# Editing a minibinder against a Natronococcus dodecin domain

The binder covers a surface where a helix and several strands meet on a dodecin domain-containing protein from Natronococcus. Two helices of the 84-residue minibinder, helix 1 and helix 3, lie across it.

Target sequence: MTAVKVIRVMGTSDESWEDAAHEAFREASQSVDDISGVNVEKWTADVEDGEIIEYKVTTEIAFPVQH

Starting binder: DNEAVQRLIDLQFELLKLADEIVRSIGDEKIIKEKLKELEEITKLIEEVAKELSEFLYKFYKNQHKQNYKQVMDIIEKLKKALQ

Structure prediction before any mutation:
């Protein structure tokens, strides 16, 4: 039985939520091995004059931990 | 194992692609409705794949599925208000 740890990483993009999530996963992959689950917890946007100017994604990234 | 995990990651990105497409379609209620239905289907599939992996992952994703839909609806409302 393997313990699972969850970290929260936020990514941002001026183009899309998909790109913002890629940024978050890229950061997480530098810190952890073998990501076993991903949850997009929150996706928000900053809106100005009827346009989205920044996409924000908060992800929860699960991975196995052994001791 | 790794295939199911990769599938979960892929499905999460497809979910975000649908959200991106929805906000690009503001003004076309038919397209928004269609893509919201696809988003619900993807959310259910994520839960099913997670359940095959472990009870932890099933609970992890199940708690978040309703929030995905709500967050898209909140942003749609924000954008529609800005267009008024």
């Amino acid at each position: 039985m393997t313990a699972v740890k969850v970290i929260r990483v936020m990514g941002t993009s001026d183009e899309s939520w998909e790109d913002a999530a890629h940024e978050a996963f890229r950061e997480a992959s530098q810190s952890v091995d073998d990501i076993s689950g991903v949850n997009v917890e929150k996706w928000t946007a900053d809106v100005e004059d009827g346009e989205i100017i920044e996409y924000k994604v908060t992800t929860e990234i699960a991975f196995p931990v052994q001791h | 194992d790794n295939e199911a995990v990769q599938r979960l990651i892929d499905l999460q990105f497809e979910l975000l692609k649908l959200a991106d497409e929805i906000v690009r379609s503001i003004g076309d209620e038919k397209i928004i409705k269609e893509k919201l239905k696809e988003l619900e289907e993807i959310t259910k599939l994520i839960e099913e794949v997670a359940k095959e992996l472990s009870e932890f992952l099933y609970k992890f994703y199940k708690n978040q599925h309703k929030q995905n839909y709500k967050q898209v609806m909140d942003i749609i409302e924000k954008l529609k208000k800005a267009l008024q």

All structures, and all verdicts on whether binding rises, falls or holds, come from computation rather than measurement. Each mutant is built from and compared with the reference, the best design so far. Edited residues always belong to the binder.

## Ala19 to Met, Arg24 to Gln, Phe56 to Ile, Phe60 to Tyr

In helix 1, Ala19 rests on target Trp17 and Trp43, and Arg24 grazes the target. In helix 3, Phe56 meets target Val4, and Phe60 target Val6, Asn39 and Glu60. Where does this mutant stand in predicted binding?

Result: Behind the reference. Tyr60 gains hydrogen bonds to target Asn39 and Glu60, but Ile56 loses contact and neighbouring packing thins. Met19 still meets both tryptophans, though its bulk may crowd them.

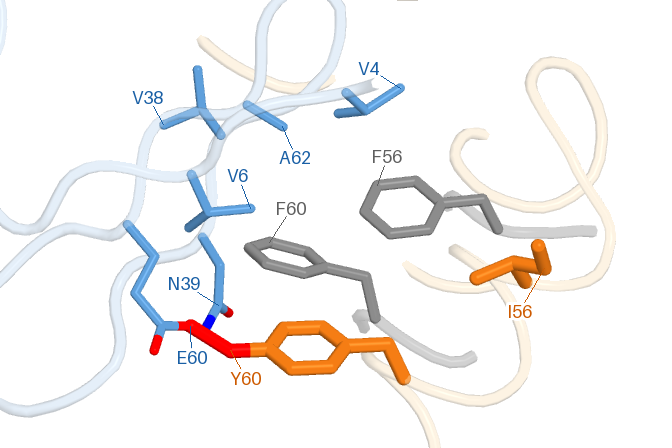
Phe60 to Tyr and Phe56 to Ile near target Val4, Asn39 and Glu60, with old side chains gray, new ones orange and target residues blue. The close-ups each come from a single predicted structure, whose polar contacts are dashed; the description keeps to bonds found in a majority of the models.

## Asn68 to Ser, Gln71 to Glu

In helix 3, Asn68 touches target Trp43, and Gln71 hydrogen-bonds to the backbone of target Glu41 and Trp43. Is this mutant a predicted improvement or regression?

Result: Neither; it performs on par. Ser68 keeps its contact while Glu71 loses the hydrogen bonds, suggesting they are dispensable.

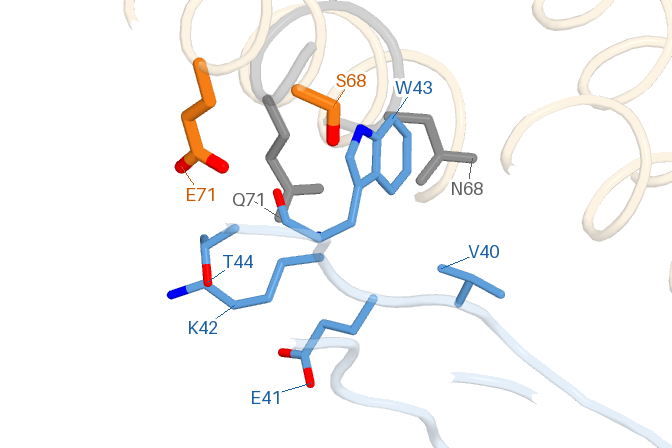
Gln71 to Glu and Asn68 to Ser beside target Glu41 and Trp43.

## Phe13 to Leu, Ile75 to Gln

Phe13 covers Glu18, Ala21, His22 and Phe25 on the target helix; Ile75 meets target Trp17 and Thr44. Would these edits disrupt binding?

Result: No, predicted binding looks undisturbed. Leu13 retains target His22 and Phe25, and Gln75 shifts to target Trp43. Position 13 apparently needs no aromatic ring.

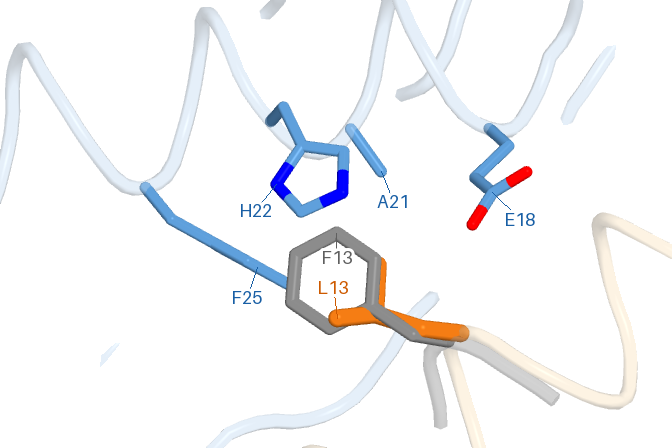
Phe13 to Leu against target Ala21, His22 and Phe25.

## Asp20 to Asn, Phe56 to Asn, Leu57 to Phe, Leu79 to Tyr

Asp20 hydrogen-bonds to the backbone of target Trp17 and Glu18. Phe56 meets target Val4, Leu57 skims target Gly37, and Leu79 covers target Val47 and Ile52. Would these edits help or hurt?

Result: Hurt, by prediction. Phe57 gains packing, but Asn56 loses contact, Tyr79 keeps only target Ile52, and Asn20 gives up the backbone bonds for one to target Glu18. A carboxylate probably suits the backbone NH groups starting the target helix better.

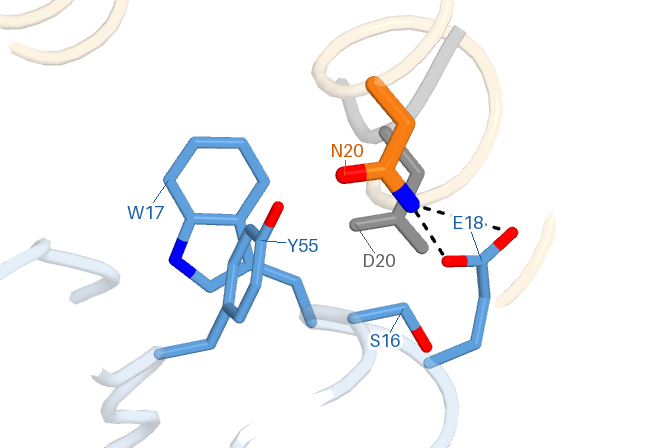
Asp20 to Asn beside target Ser16, Trp17 and Glu18.

## Val5 to Ala, Phe13 to Asn, Ala19 to Arg, Ala82 to Ile

Val5 touches target Ser36, Phe13 the target helix and Ala19 both target tryptophans, while Ala82 brushes target Val47. Would you expect these edits to destabilise the complex?

Result: Yes, the predicted destabilisation is large. No reliable binding arrangement emerges. A long, charged arginine against the tryptophans is one plausible cause.

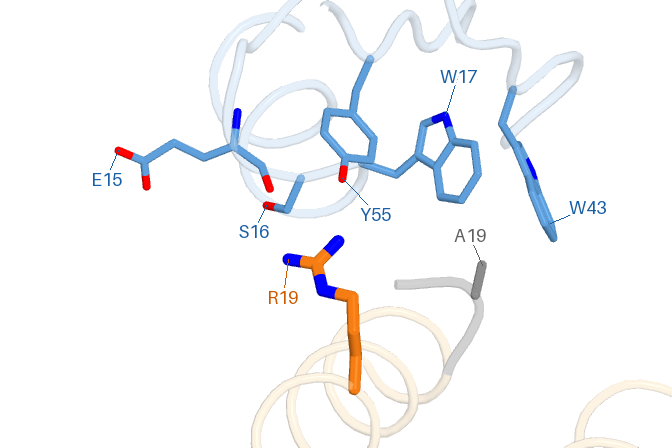
Ala19 to Arg, overlaid on the earlier pose, near target Trp17 and Trp43.

## Lys17 to Glu, Ala19 to Ser

Lys17 lies against target Glu18, and Ala19 against the target tryptophans. Are these edits expected to enhance or reduce affinity?

Result: Expected to be strongly reducing. The binder cannot be placed with confidence. Glu17 may repel target Glu18, and Ser19 may put a hydroxyl in a nonpolar spot.

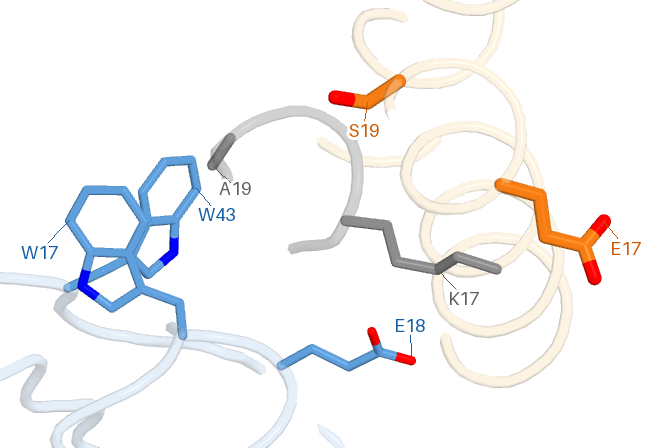
Ala19 to Ser and Lys17 to Glu, overlaid on the earlier pose, near target Trp17, Glu18 and Trp43.

## Phe13 to Met, Lys17 to Arg, Lys51 to Ala, Val72 to Phe

Phe13 and Lys17 face the target helix, Lys51 in helix 2 makes no lasting contact, and Val72 touches target Trp43. Where does this mutant stand in predicted binding?

Result: Far ahead, and it becomes the reference with all four edits. Arg17 forms a salt bridge with target Glu18, Phe72 reaches both tryptophans, and Met13 stays on the target helix. Charge pairing and added aromatic packing plausibly contribute, though neither is tested alone.

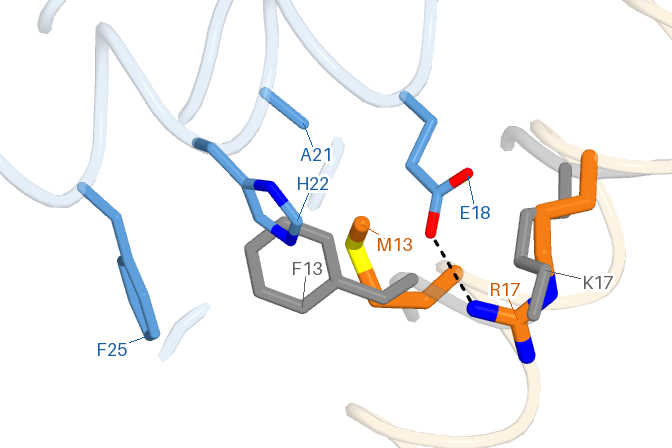
Phe13 to Met and Lys17 to Arg against target Glu18, Ala21 and His22.

## Ala19 to Asp, Asp20 to Gln, Gln64 to Asn, Phe72 to Met

Ala19 and Phe72 share the target tryptophans, Asp20 caps the target helix, and Gln64 hydrogen-bonds to target Asn39 and the Val40 backbone. Is this a predicted improvement or regression?

Result: A large regression, with no dependable docking. Burying a charge at position 19 and neutralising the helix cap could both be costly.

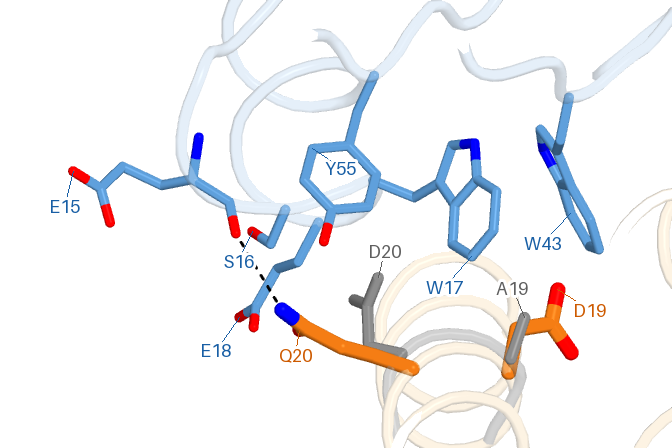
Asp20 to Gln and Ala19 to Asp near target Trp17, Glu18 and Trp43.

## Ile9 to Ala, Met13 to Lys, Arg24 to Gln, Gln64 to Val

Ile9 touches target Val38, Met13 the target helix and Arg24 little, while Gln64 bonds to target Asn39 and Val40. Would these edits disrupt binding?

Result: No, modelled binding looks undisturbed. Ala9, Lys13 and Gln24 make no lasting contact, and Val64 only grazes target Glu41. The lost contacts seem secondary.

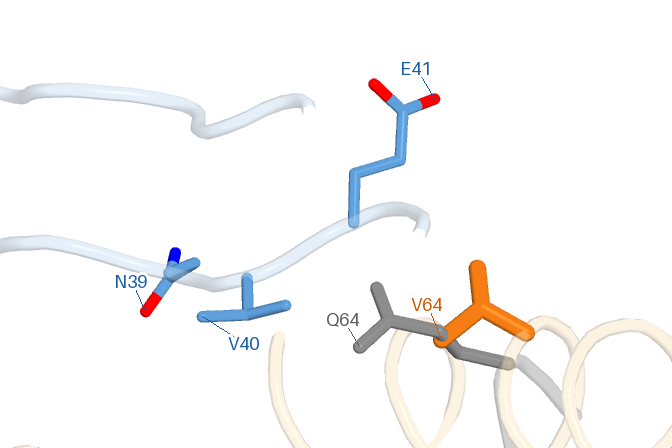
Gln64 to Val beside target Asn39, Val40 and Glu41.

## Arg17 to Met, Leu79 to His

Arg17 pairs with target Glu18; Leu79 rests on target Glu51 and Ile52. Would these edits help or hurt?

Result: They are predicted to hurt. Met17 still touches target Glu18 but cannot form the salt bridge, a likely cost. His79 trades its packing for a backbone hydrogen bond to target Gly50.

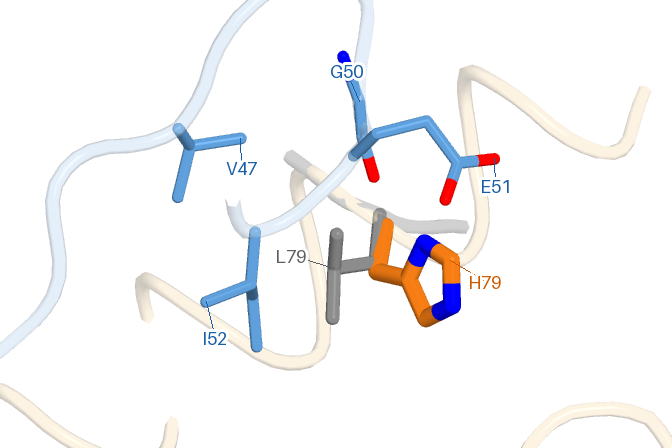
Leu79 to His near target Gly50, Glu51 and Ile52.

## Asn2 to His, Leu79 to Arg

Asn2, in a loop, has no lasting contact; Leu79 meets target Glu51 and Ile52. Would you expect these edits to destabilise the complex?

Result: No, predicted stability stays about the same. His2 remains uninvolved, and Arg79 still touches target Ile52, perhaps because its hydrocarbon stem can stand in for leucine.

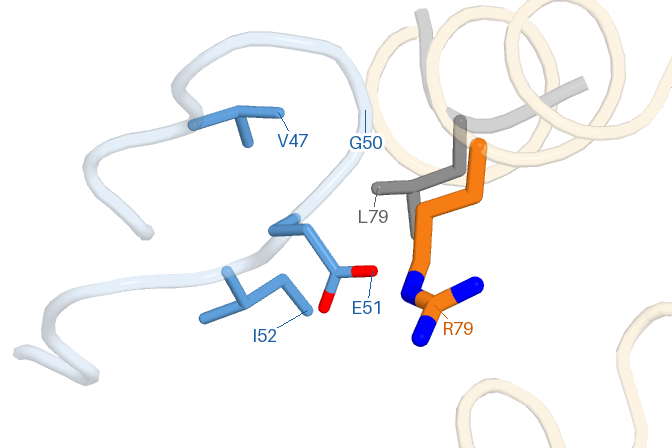
Leu79 to Arg near target Val47 and Ile52.

## Leu16 to Lys, Asp20 to Glu

Leu16 nestles among target Trp17, Val40 and Trp43, while Asp20 caps the target helix. Are these edits expected to enhance or reduce affinity?

Result: Expected to reduce it sharply. No trustworthy complex emerges. Lysine probably brings an unpaired charge into the hydrophobic centre, and the longer acid may add to the damage.

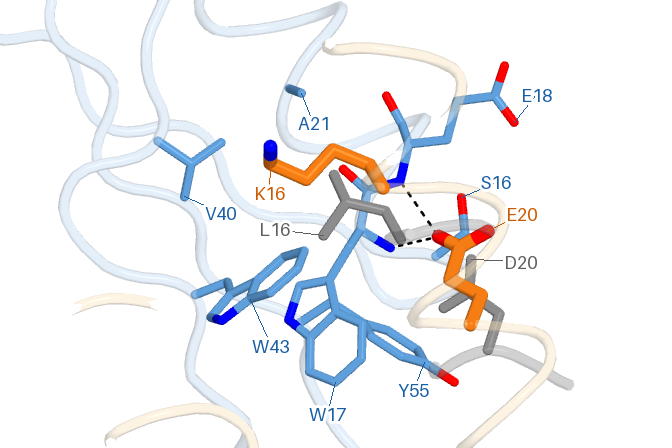
Asp20 to Glu and Leu16 to Lys near target Trp17, Val40 and Trp43.

## Ile9 to Leu, Phe60 to Ser

Ile9 touches target Val38; Phe60 now only skims target Asn39 and Glu60. Where does this mutant stand in predicted binding?

Result: Ahead, so both edits enter the reference. Leu9 keeps target Val38 and Ser60 makes no lasting contact. Binder Gln12 gains a hydrogen bond to target Asn39, and binder Asn68 one to the target Trp43 backbone. Leucine's helix preference or the ring's removal may improve the seating.

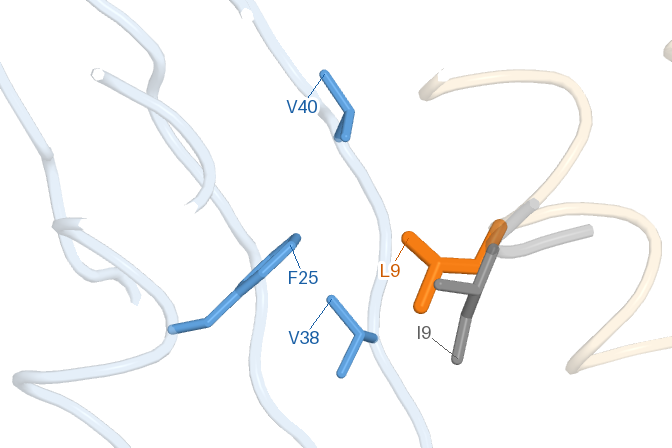
Ile9 to Leu near target Phe25, Val38 and Val40.

## Leu16 to Asn, Arg17 to Glu, Asn68 to Arg, Leu79 to Asn

Leu16 fills the hydrophobic centre, Arg17 pairs with target Glu18, Asn68 bonds to the backbone of target Glu41 and Trp43, and Leu79 meets target Ile52. Is this a predicted improvement or regression?

Result: A steep regression, leaving the binder's placement uncertain. A polar residue in the centre and a reversed charge beside target Glu18 are both plausible causes.

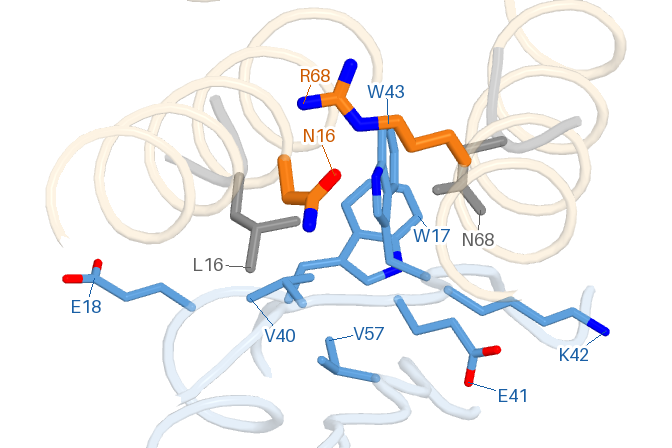
Asn68 to Arg and Leu16 to Asn, overlaid on the earlier pose, near target Trp17, Glu41 and Trp43.

## Leu16 to Ala, Asp20 to Tyr

Leu16 touches target Trp17, Val40 and Trp43; Asp20 bonds to the target helix backbone. Would these edits disrupt binding?

Result: Yes, predicted binding is severely disrupted. Ala16 no longer reaches target Val40, and Tyr20 lies on target Ser16 and Tyr55 without the backbone bonds. An underfilled centre and a missing cap probably both matter.

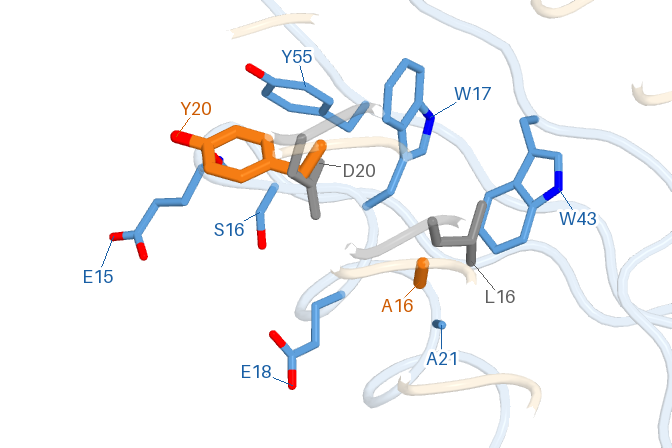
Leu16 to Ala and Asp20 to Tyr near target Trp17, Trp43 and Tyr55.

## Arg17 to Lys, Ala19 to Phe, Asn68 to Tyr, Leu79 to Phe

Arg17 pairs with target Glu18, Ala19 meets the tryptophans, Asn68 bonds to a target strand, and Leu79 touches target Ile52. Would these edits help or hurt?

Result: They are predicted to hurt badly, with no convincing bound arrangement. Rings replacing the small residues at 19 and 68 may crowd target Trp43.

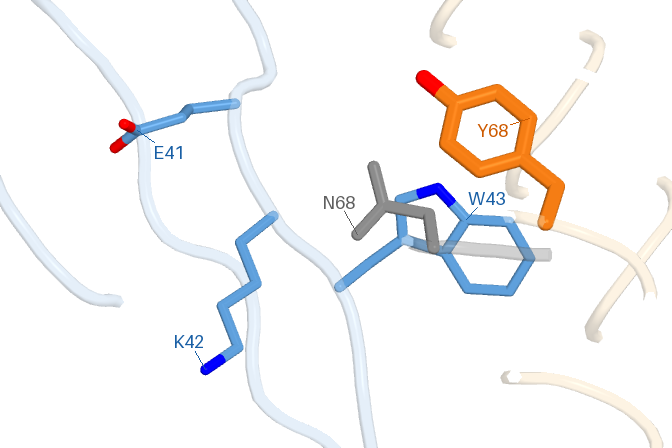
Asn68 to Tyr, overlaid on the earlier pose, beside target Glu41, Lys42 and Trp43.

## Gln64 to Glu, Asn68 to Phe, Phe72 to Tyr, Leu79 to Met

Gln64 and Asn68 hydrogen-bond along a target strand, Phe72 covers both tryptophans, and Leu79 meets target Glu51 and Ile52. Would you expect these edits to destabilise the complex?

Result: Yes, greatly, according to the prediction. Tyr72 keeps both tryptophans and Met79 keeps target Ile52, but Glu64 and Phe68 lose the hydrogen bonds. Since Val64 is tolerated, repulsion between Glu64 and nearby target Glu60, or bulk at 68, may matter more.

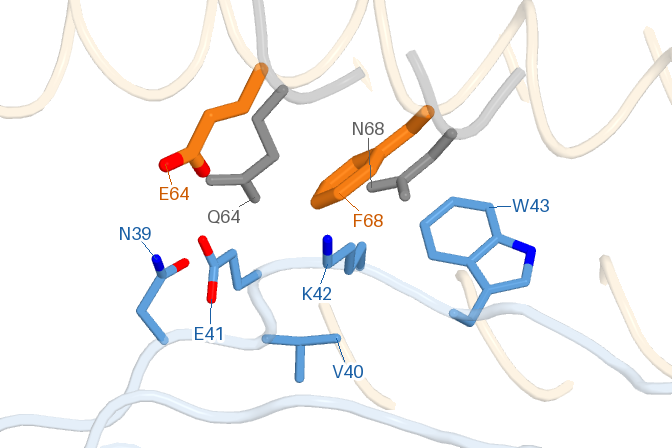
Asn68 to Phe and Gln64 to Glu along target Asn39 through Trp43.

## Leu9 to Ile, Asp20 to Glu

Leu9 touches target Val38, and Asp20 bonds to the backbone of target Trp17 and Glu18. Are these edits expected to enhance or reduce affinity?

Result: Expected to be reducing. Both new residues keep those contacts, so the cause is unclear. Binder Gln12 loses its bond to target Asn39, hinting at a subtle shift.

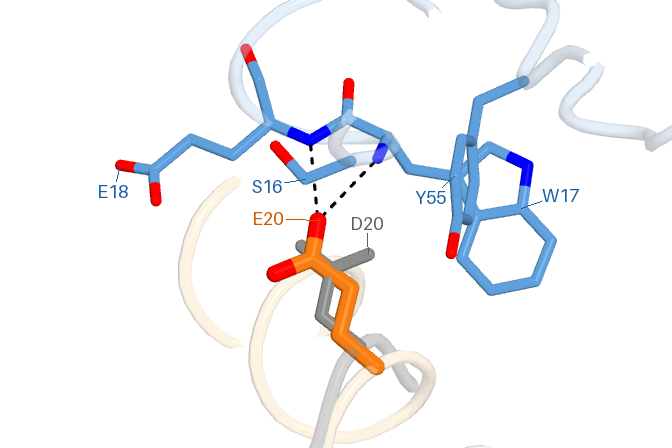
Asp20 to Glu beside target Ser16, Trp17 and Glu18.

## The final design

The best design carries Ile9 to Leu, Phe13 to Met, Lys17 to Arg, Lys51 to Ala, Phe60 to Ser and Val72 to Phe. It is predicted to bind far better than the start, with a confidently modelled interface.

Final binder: DNEAVQRLLDLQMELLRLADEIVRSIGDEKIIKEKLKELEEITKLIEEVAAELSEFLYKSYKNQHKQNYKQFMDIIEKLKKALQ

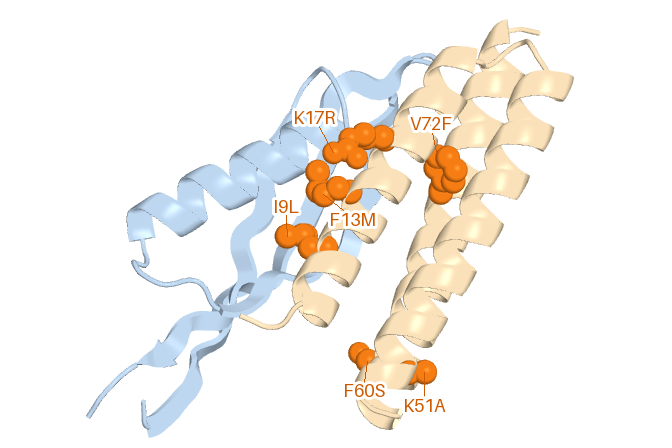
The final complex, with the target pale blue, the binder pale orange and side chains differing from the start as orange spheres.

## What this target wants

The predictions favor a nonpolar cluster on target Trp17 and Trp43: leucine at binder position 16, a small alanine at 19 and phenylalanine at 72. At the start of the target helix, they favor Asp20 for the backbone and Arg17 for the side chain of target Glu18. Along the target strands, binder Gln12, Gln64 and Asn68 supply hydrogen bonds, and the preferred design pairs Leu9 with Ser60. Positions 13, 71, 75 and 79 tolerate some variation.

Because edits come in groups, individual preferences remain inferences. The predictions argue against shrinking position 16 or making it polar, adding bulk or polarity at 19, replacing Asp20, placing acids at 17 or 64, and putting large side chains at 68.